# Designing a minibinder against a bacterial CHP02436-containing protein

The target is a bacterial CHP02436-containing protein.

Target sequence: MERIDKIEFAEIVKNRTKKFVVDNIRLFRDLPKTEEARIIGRQLLRSSSSVGANYRAACRARSKAEFGAKLSIVVEEADESVFWMEIMIEAEIMHAEKINPLMAEGTEILKIVSAARRTTMEK

Starting binder sequence: MPSWELGFLVYAYVVTNNPGKSKSERKKLAKEALEKLFEQYGDEYSEEEQKESKEDAKQMIENYFQ

In silico complex, binder last:
Amino acid sequence: MERIDKIEFAEIVKNRTKKFVVDNIRLFRDLPKTEEARIIGRQLLRSSSSVGANYRAACRARSKAEFGAKLSIVVEEADESVFWMEIMIEAEIMHAEKINPLMAEGTEILKIVSAARRTTMEK
Amino acid sequence: MPSWELGFLVYAYVVTNNPGKSKSERKKLAKEALEKLFEQYGDEYSEEEQKESKEDAKQMIENYFQ
């Protein structure tokens, strides 16, 4: 690594979570036009959007306590997003091949923010 | 920049840019990234501030990779 940009460090997860939101919007557009797909898809869209929005809020935290509190929200919403994608696969609403890359990304985001919450809440 | 924020940012950067690497490899990369950050921007801090912030950030990185 030749040079480190502090701005790049701050932006890396912001951009990652934003891409996660956009990818979930694209998945939503590809869902079958059934009532259950619409209902479950709306839940995923809400939770994944909340991941991106609340991570940005966490980046604006003015204290360690505020950062931890915002991260707790991101953890919950990332976990919920993964859950809805699992439901889509198990209920055969969408092909696993289509969902698995996005679900893997949601799981990685969950790992990152869970580690951050745990570490931030430690003394 | 607070050490808890610096530790997280280094952790997140390394994890995001090194998919597929082991926990041990990522930890090593995180420590290397932290050292390079201080080499590049250390002039912005007193020597005393660098030592304190650097040690705190190193401990946070250890905690992330437990």

All structures and binding outcomes here are computational predictions, not measurements.

## L37K and Y64M

The starting binder is the first template. What happens when it takes L37K in helix 2 and Y64M in helix 3?

Predicted binding is far weaker, and the template stays. Binder L37 rests against target I4 and K6, and binder Y64 against target A115, A116 and T119. The mutant cannot be placed reliably on the target. A positive charge near target K6 and the loss of an aromatic ring are both plausible causes, but their effects cannot be separated.

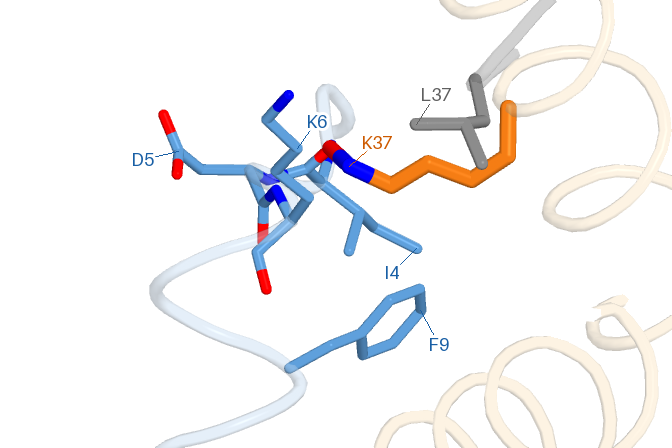
L37K near target I4, D5, K6 and F9, with the old side chain gray, the new one orange and target residues blue. Dashes in these pictures mark polar contacts in a single prediction; the text follows the consensus of the predictions, so the two can differ.

## M60D

How does the binder fare with M60D in helix 3?

The edit is predicted to be tolerated, but brings no clear gain and is not kept. Methionine lies against target T119, which the shorter aspartate hardly reaches. Elsewhere, binder Y64 gains a hydrogen bond to that threonine, while binder K36 loses its hold on target M1, so gains and losses may offset each other.

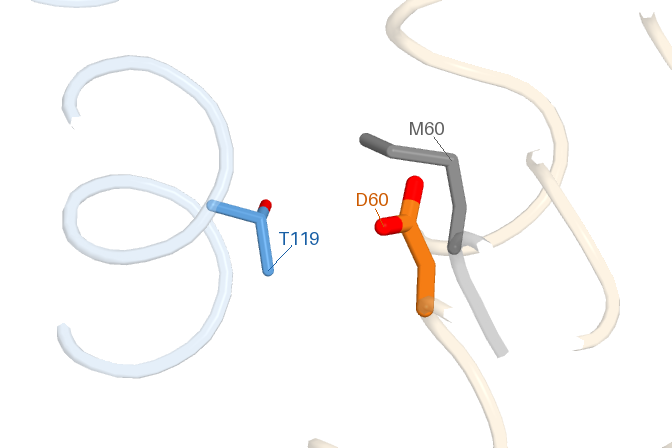
M60D beside target T119.

## Y13E

What does Y13E in helix 1 do?

It is predicted to impair binding, so tyrosine stays. The ring touches target M1, E8, F9 and I12, whereas the mutant has no dependable bound structure. Glutamate probably suits this largely nonpolar patch poorly, and target E8 may repel it.

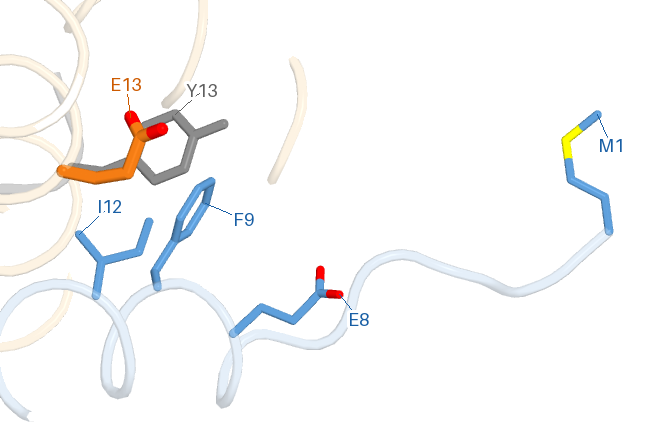
Y13E with target M1, E8, F9 and I12.

## E5Q and A33L

What follows from pairing E5Q in helix 1 with A33L in helix 2?

Predicted affinity is higher, and this mutant becomes the template. Binder E5 has no stable partner, but the glutamine amide can donate a hydrogen bond and forms one with the backbone of target C59. Binder A33 only grazes target M1 and I4, while the longer leucine settles against target I4 and F9. Either the new bond or the fuller hydrophobic packing could account for the gain.

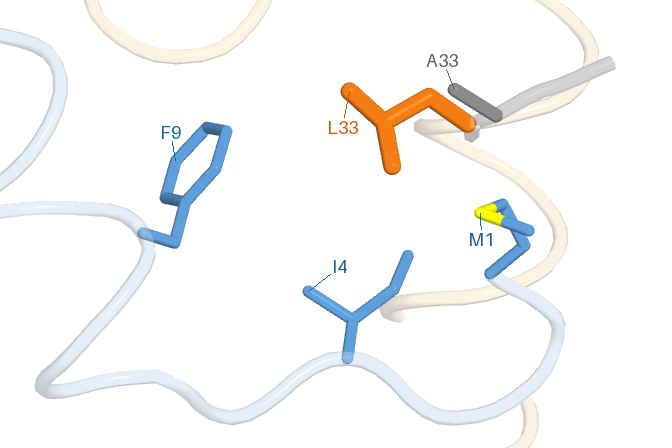
A33L with target M1, I4 and F9.

## Y64L

How does Y64L in helix 3 compare with the template?

Predicted binding is weaker, and the edit is dropped. Leucine meets target A115, A116 and T119 just as tyrosine does, so the contacts alone do not explain the decline. A flat ring with a polar group may suit this position better than a branched aliphatic chain.

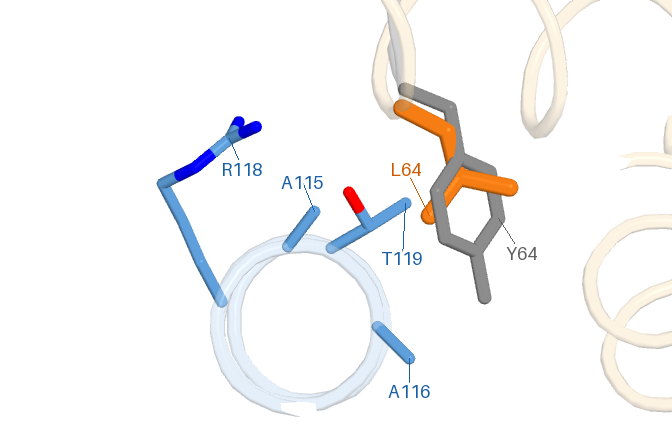
Y64L beside target A115, A116, R118 and T119.

## F8Y and Y64R

What is the effect of F8Y in helix 1 together with Y64R in helix 3?

The pair is predicted to be severely damaging and is discarded. Binder F8 sits among target Y55, F67 and A116, and binder Y64 covers target A115, A116 and T119. No trustworthy complex emerges for the mutant. Burying a hydroxyl or a charge against these mostly nonpolar surfaces could be costly, though neither edit can be singled out.

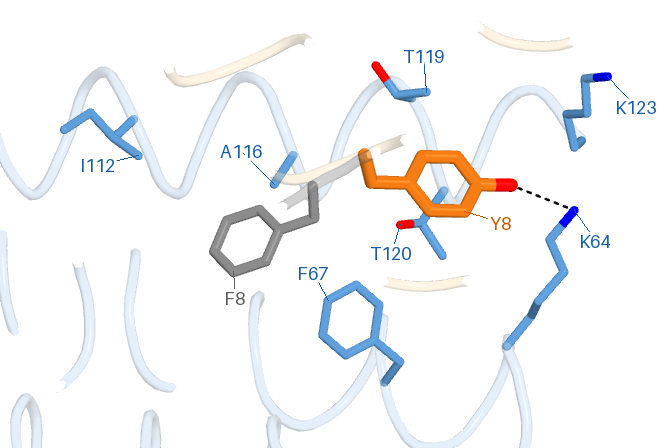
F8Y with target K64, F67, I112, A116, T119, T120 and K123.

## T16Y and L33V

How does the binder respond to T16Y in helix 1 and L33V in helix 2?

Predicted affinity is much lower, leaving the template unchanged. Binder T16 touches and hydrogen-bonds to target R16, while binder L33 contacts target I4 and F9. The mutant's placement is uncertain, so any explanation is tentative: tyrosine may be too bulky to replace threonine, and valine may be too short to reach leucine's partners.

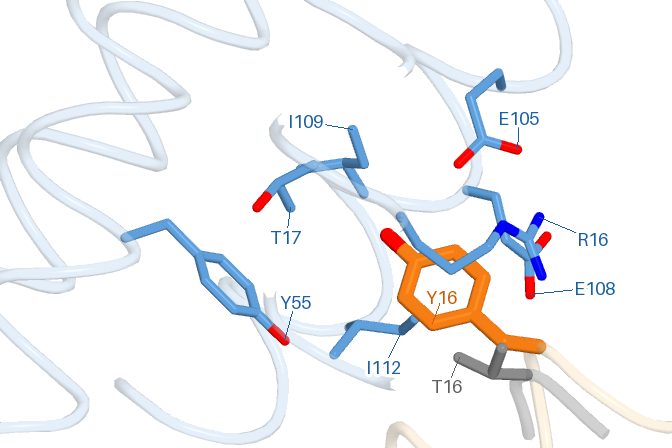
T16Y with target R16, T17, Y55, E105, E108, I109 and I112.

## L9E

Does L9E in helix 1 help, hurt or change nothing?

It is predicted to impair binding and is not adopted. Leucine contacts target F9 and V13. Glutamate still touches target F9 and adds a hydrogen bond to target Y55, but loses the valine. The bond probably fails to repay the cost of stripping water from a carboxylate in hydrophobic surroundings.

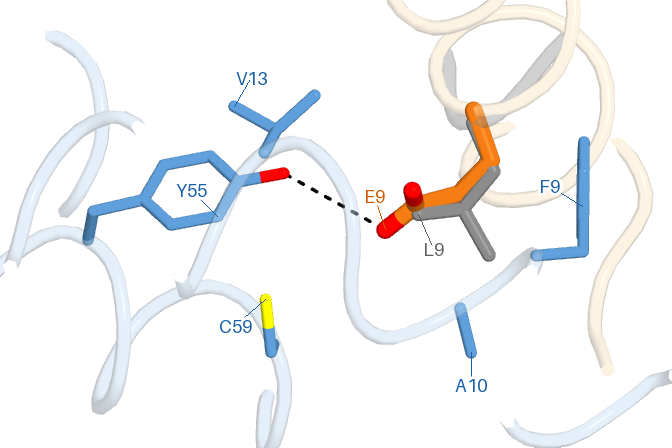
L9E among target F9, A10, V13, Y55 and C59.

## L9A and K36E

What comes of combining L9A in helix 1 with K36E in helix 2?

Predicted binding is much weaker, so neither edit is carried forward. In the template, binder L9 meets target F9 and V13, and binder K36 leans on target I4. The mutant yields no convincing bound arrangement. It both trims a hydrophobic side chain and reverses a charge, and this comparison cannot say which matters more.

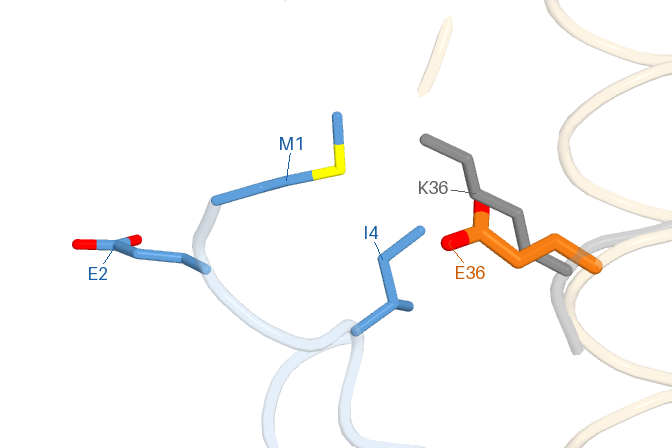
K36E near target M1, E2 and I4.

## G7A

What happens with G7A in helix 1?

The edit is predicted to improve binding and joins the template. Neither glycine nor alanine makes a lasting contact with the target, so the interface offers no explanation. Alanine favors helical structure more than glycine does, and may steady the helix that presents binder W4, F8 and Y11.

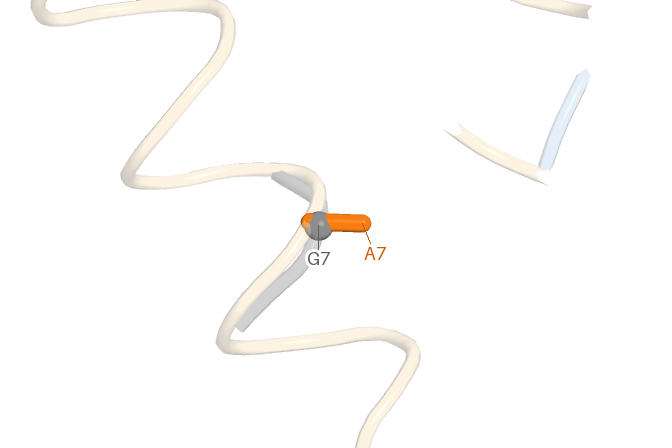
G7A, with no target residue close enough to be drawn.

## N63D

How does N63D in helix 3 affect the design?

Predicted affinity is lower, and asparagine remains. The backbone of binder N63 hydrogen-bonds to target R118. With aspartate that bond is gone, and a negative charge sits close to target E122. Since the two side chains are nearly the same shape, charge repulsion is the likely cause.

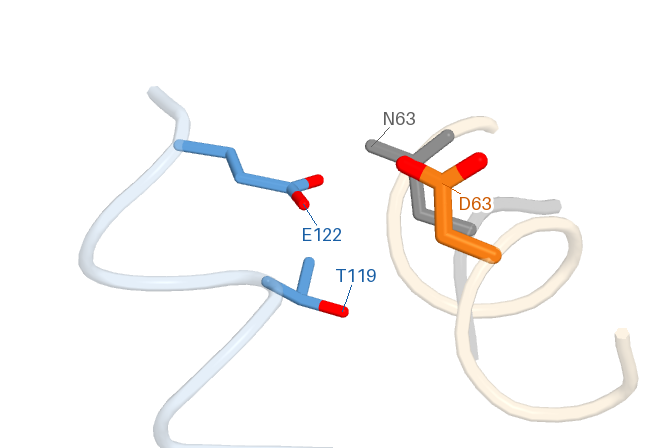
N63D beside target T119 and E122.

## Y13F and Y64H

Where do Y13F in helix 1 and Y64H in helix 3 leave the binder?

Together they are predicted to be advantageous, and both enter the template. Binder F13 keeps tyrosine's contacts with target F9 and I12, which evidently need no hydroxyl. Position 64 changes partners: tyrosine lies on target A115, A116 and T119, whereas histidine rests against target K111 and I112 and hydrogen-bonds to target E108. Binder Q5 and Y11 also gain hydrogen bonds to the backbone of target A58 and I112, respectively. Histidine's new site is an appealing explanation, but this mutant alone cannot assign the credit.

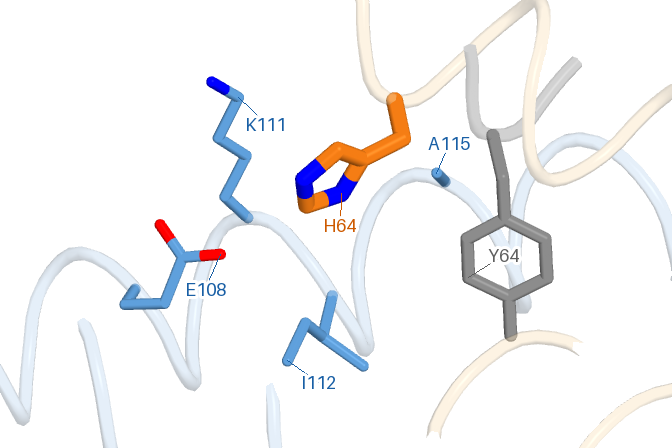
Y64H with target E108, K111, I112 and A115, the old binder overlaid on the new pose.

## K36E

What does K36E in helix 2 do on its own?

It is predicted to be damaging, and the template keeps lysine. The lysine lies along target I4, while glutamate contacts target R3 instead. Binder L37 also loses its contact with target I4, and binder Q40 its hydrogen bond to that residue's backbone. Approaching an opposite charge apparently does not make up for a looser grip on the isoleucine.

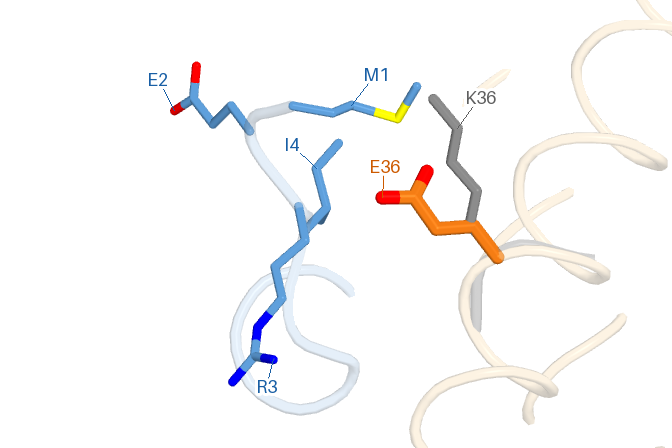
K36E with target M1, E2, R3 and I4.

## L9G

How does the binder fare with L9G in helix 1?

Predicted binding is stronger, making this mutant the template. Leucine contacts target A10 and V13, while glycine only brushes target F9 and I12. Other residues take over leucine's partners: binder M1 reaches target A10, and binder F8 reaches target V13. Removing the side chain may let the binder seat itself better without the charge that L9E introduces. The earlier L9A does not test this idea cleanly, because it comes paired with K36E.

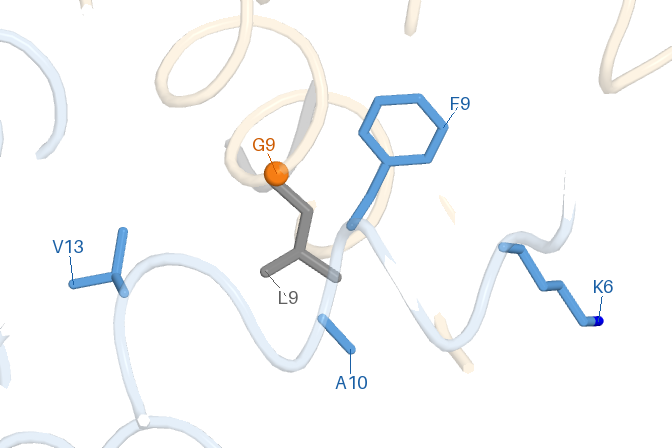
L9G with target K6, F9, A10 and V13.

## H64Y

What happens when H64Y restores the starting residue in helix 3?

Predicted affinity is far lower, so histidine stays. Tyrosine returns to target A115, A116 and T119, giving up the hydrogen bond to target E108 and the packing against target K111 and I112. Binder M1, W4 and Q5 lose contacts too, suggesting that the whole binder shifts. This single edit isolates position 64 and shows that histidine matters in this template, probably because its small polar ring fits the site beside target E108.

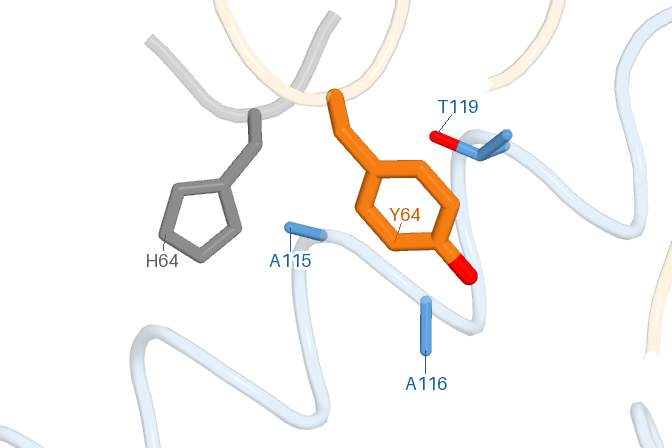
H64Y with target A115, A116 and T119, the old binder overlaid on the new pose.

## M1D and Y11W

What is the result of M1D at the N-terminus plus Y11W in helix 1?

These edits are predicted to impair binding greatly and are set aside. Binder M1 touches target K6 and A10, while binder Y11 presses on target I112 and hydrogen-bonds to its backbone. How the mutant would dock is unclear. Aspartate removes a nonpolar chain, and tryptophan is larger than tyrosine and lacks its hydroxyl, so either edit could be responsible.

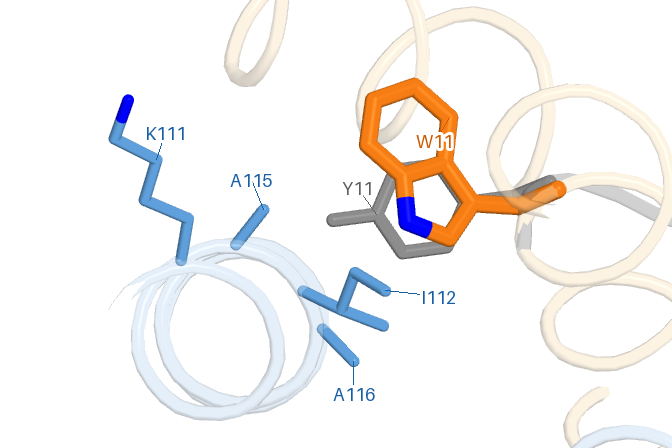
Y11W near target K111, I112, A115 and A116.

## N63F

How does N63F in helix 3 compare with the template?

Predicted binding is about the same, and the edit is not kept. In this template, asparagine contacts target A115 and R118 and hydrogen-bonds to target T119. Phenylalanine covers the same residues without that bond, and binder Q5 loses its bond to the backbone of target C59. Added nonpolar contact may roughly balance these losses.

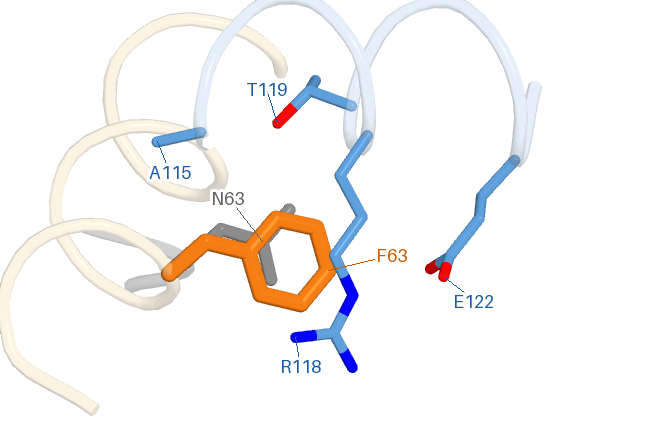
N63F with target A115, R118, T119 and E122.

## What this target wants from a binder

The best design overall is the template that emerges from L9G. It carries E5Q, G7A, L9G, Y13F, A33L and Y64H, its interface is modelled with confidence, and its predicted binding is far stronger than that of the starting binder.

Final binder sequence: MPSWQLAFGVYAFVVTNNPGKSKSERKKLAKELLEKLFEQYGDEYSEEEQKESKEDAKQMIENHFQ

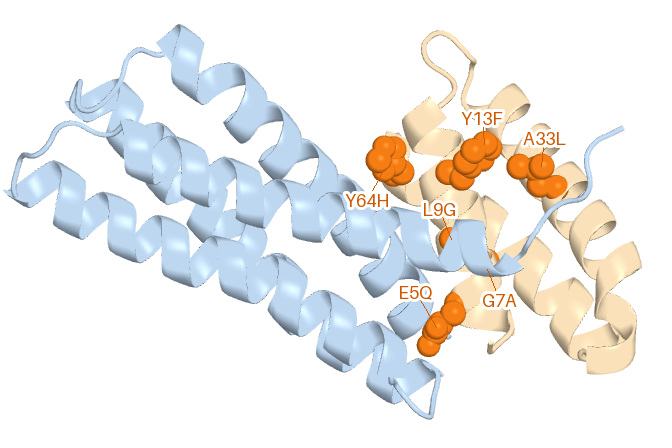
The whole final complex, with the target pale blue, the binder pale orange and side chains that differ from the start as orange spheres.

The predictions favor an aromatic face on helix 1. Binder W4 and F8 meet the surface around target F67, binder Y11 holds target I112, and binder F13 covers target F9 and I12. Beside them, binder Q5 and T16 hydrogen-bond to the target's C59 backbone and R16, respectively. Alanine is preferred to glycine at binder position 7, and glycine to leucine at position 9.

On helix 2, the favored design gathers binder K36, L37 and Q40 around target I4, and binder E44 forms a salt bridge with target K6. Leucine at binder position 33 is supported only jointly with E5Q. On helix 3, the clearest preference is histidine at position 64, bonded to target E108, while position 60 tolerates aspartate and position 63 accepts phenylalanine.

The predictions disfavor acidic side chains at binder positions 9, 13, 36 and 63, and leucine or tyrosine at position 64. L37K, Y64M, F8Y, Y64R, T16Y, L33V, L9A, M1D and Y11W appear only in pairs predicted to be strongly damaging, so they call for caution, although their individual effects remain unknown.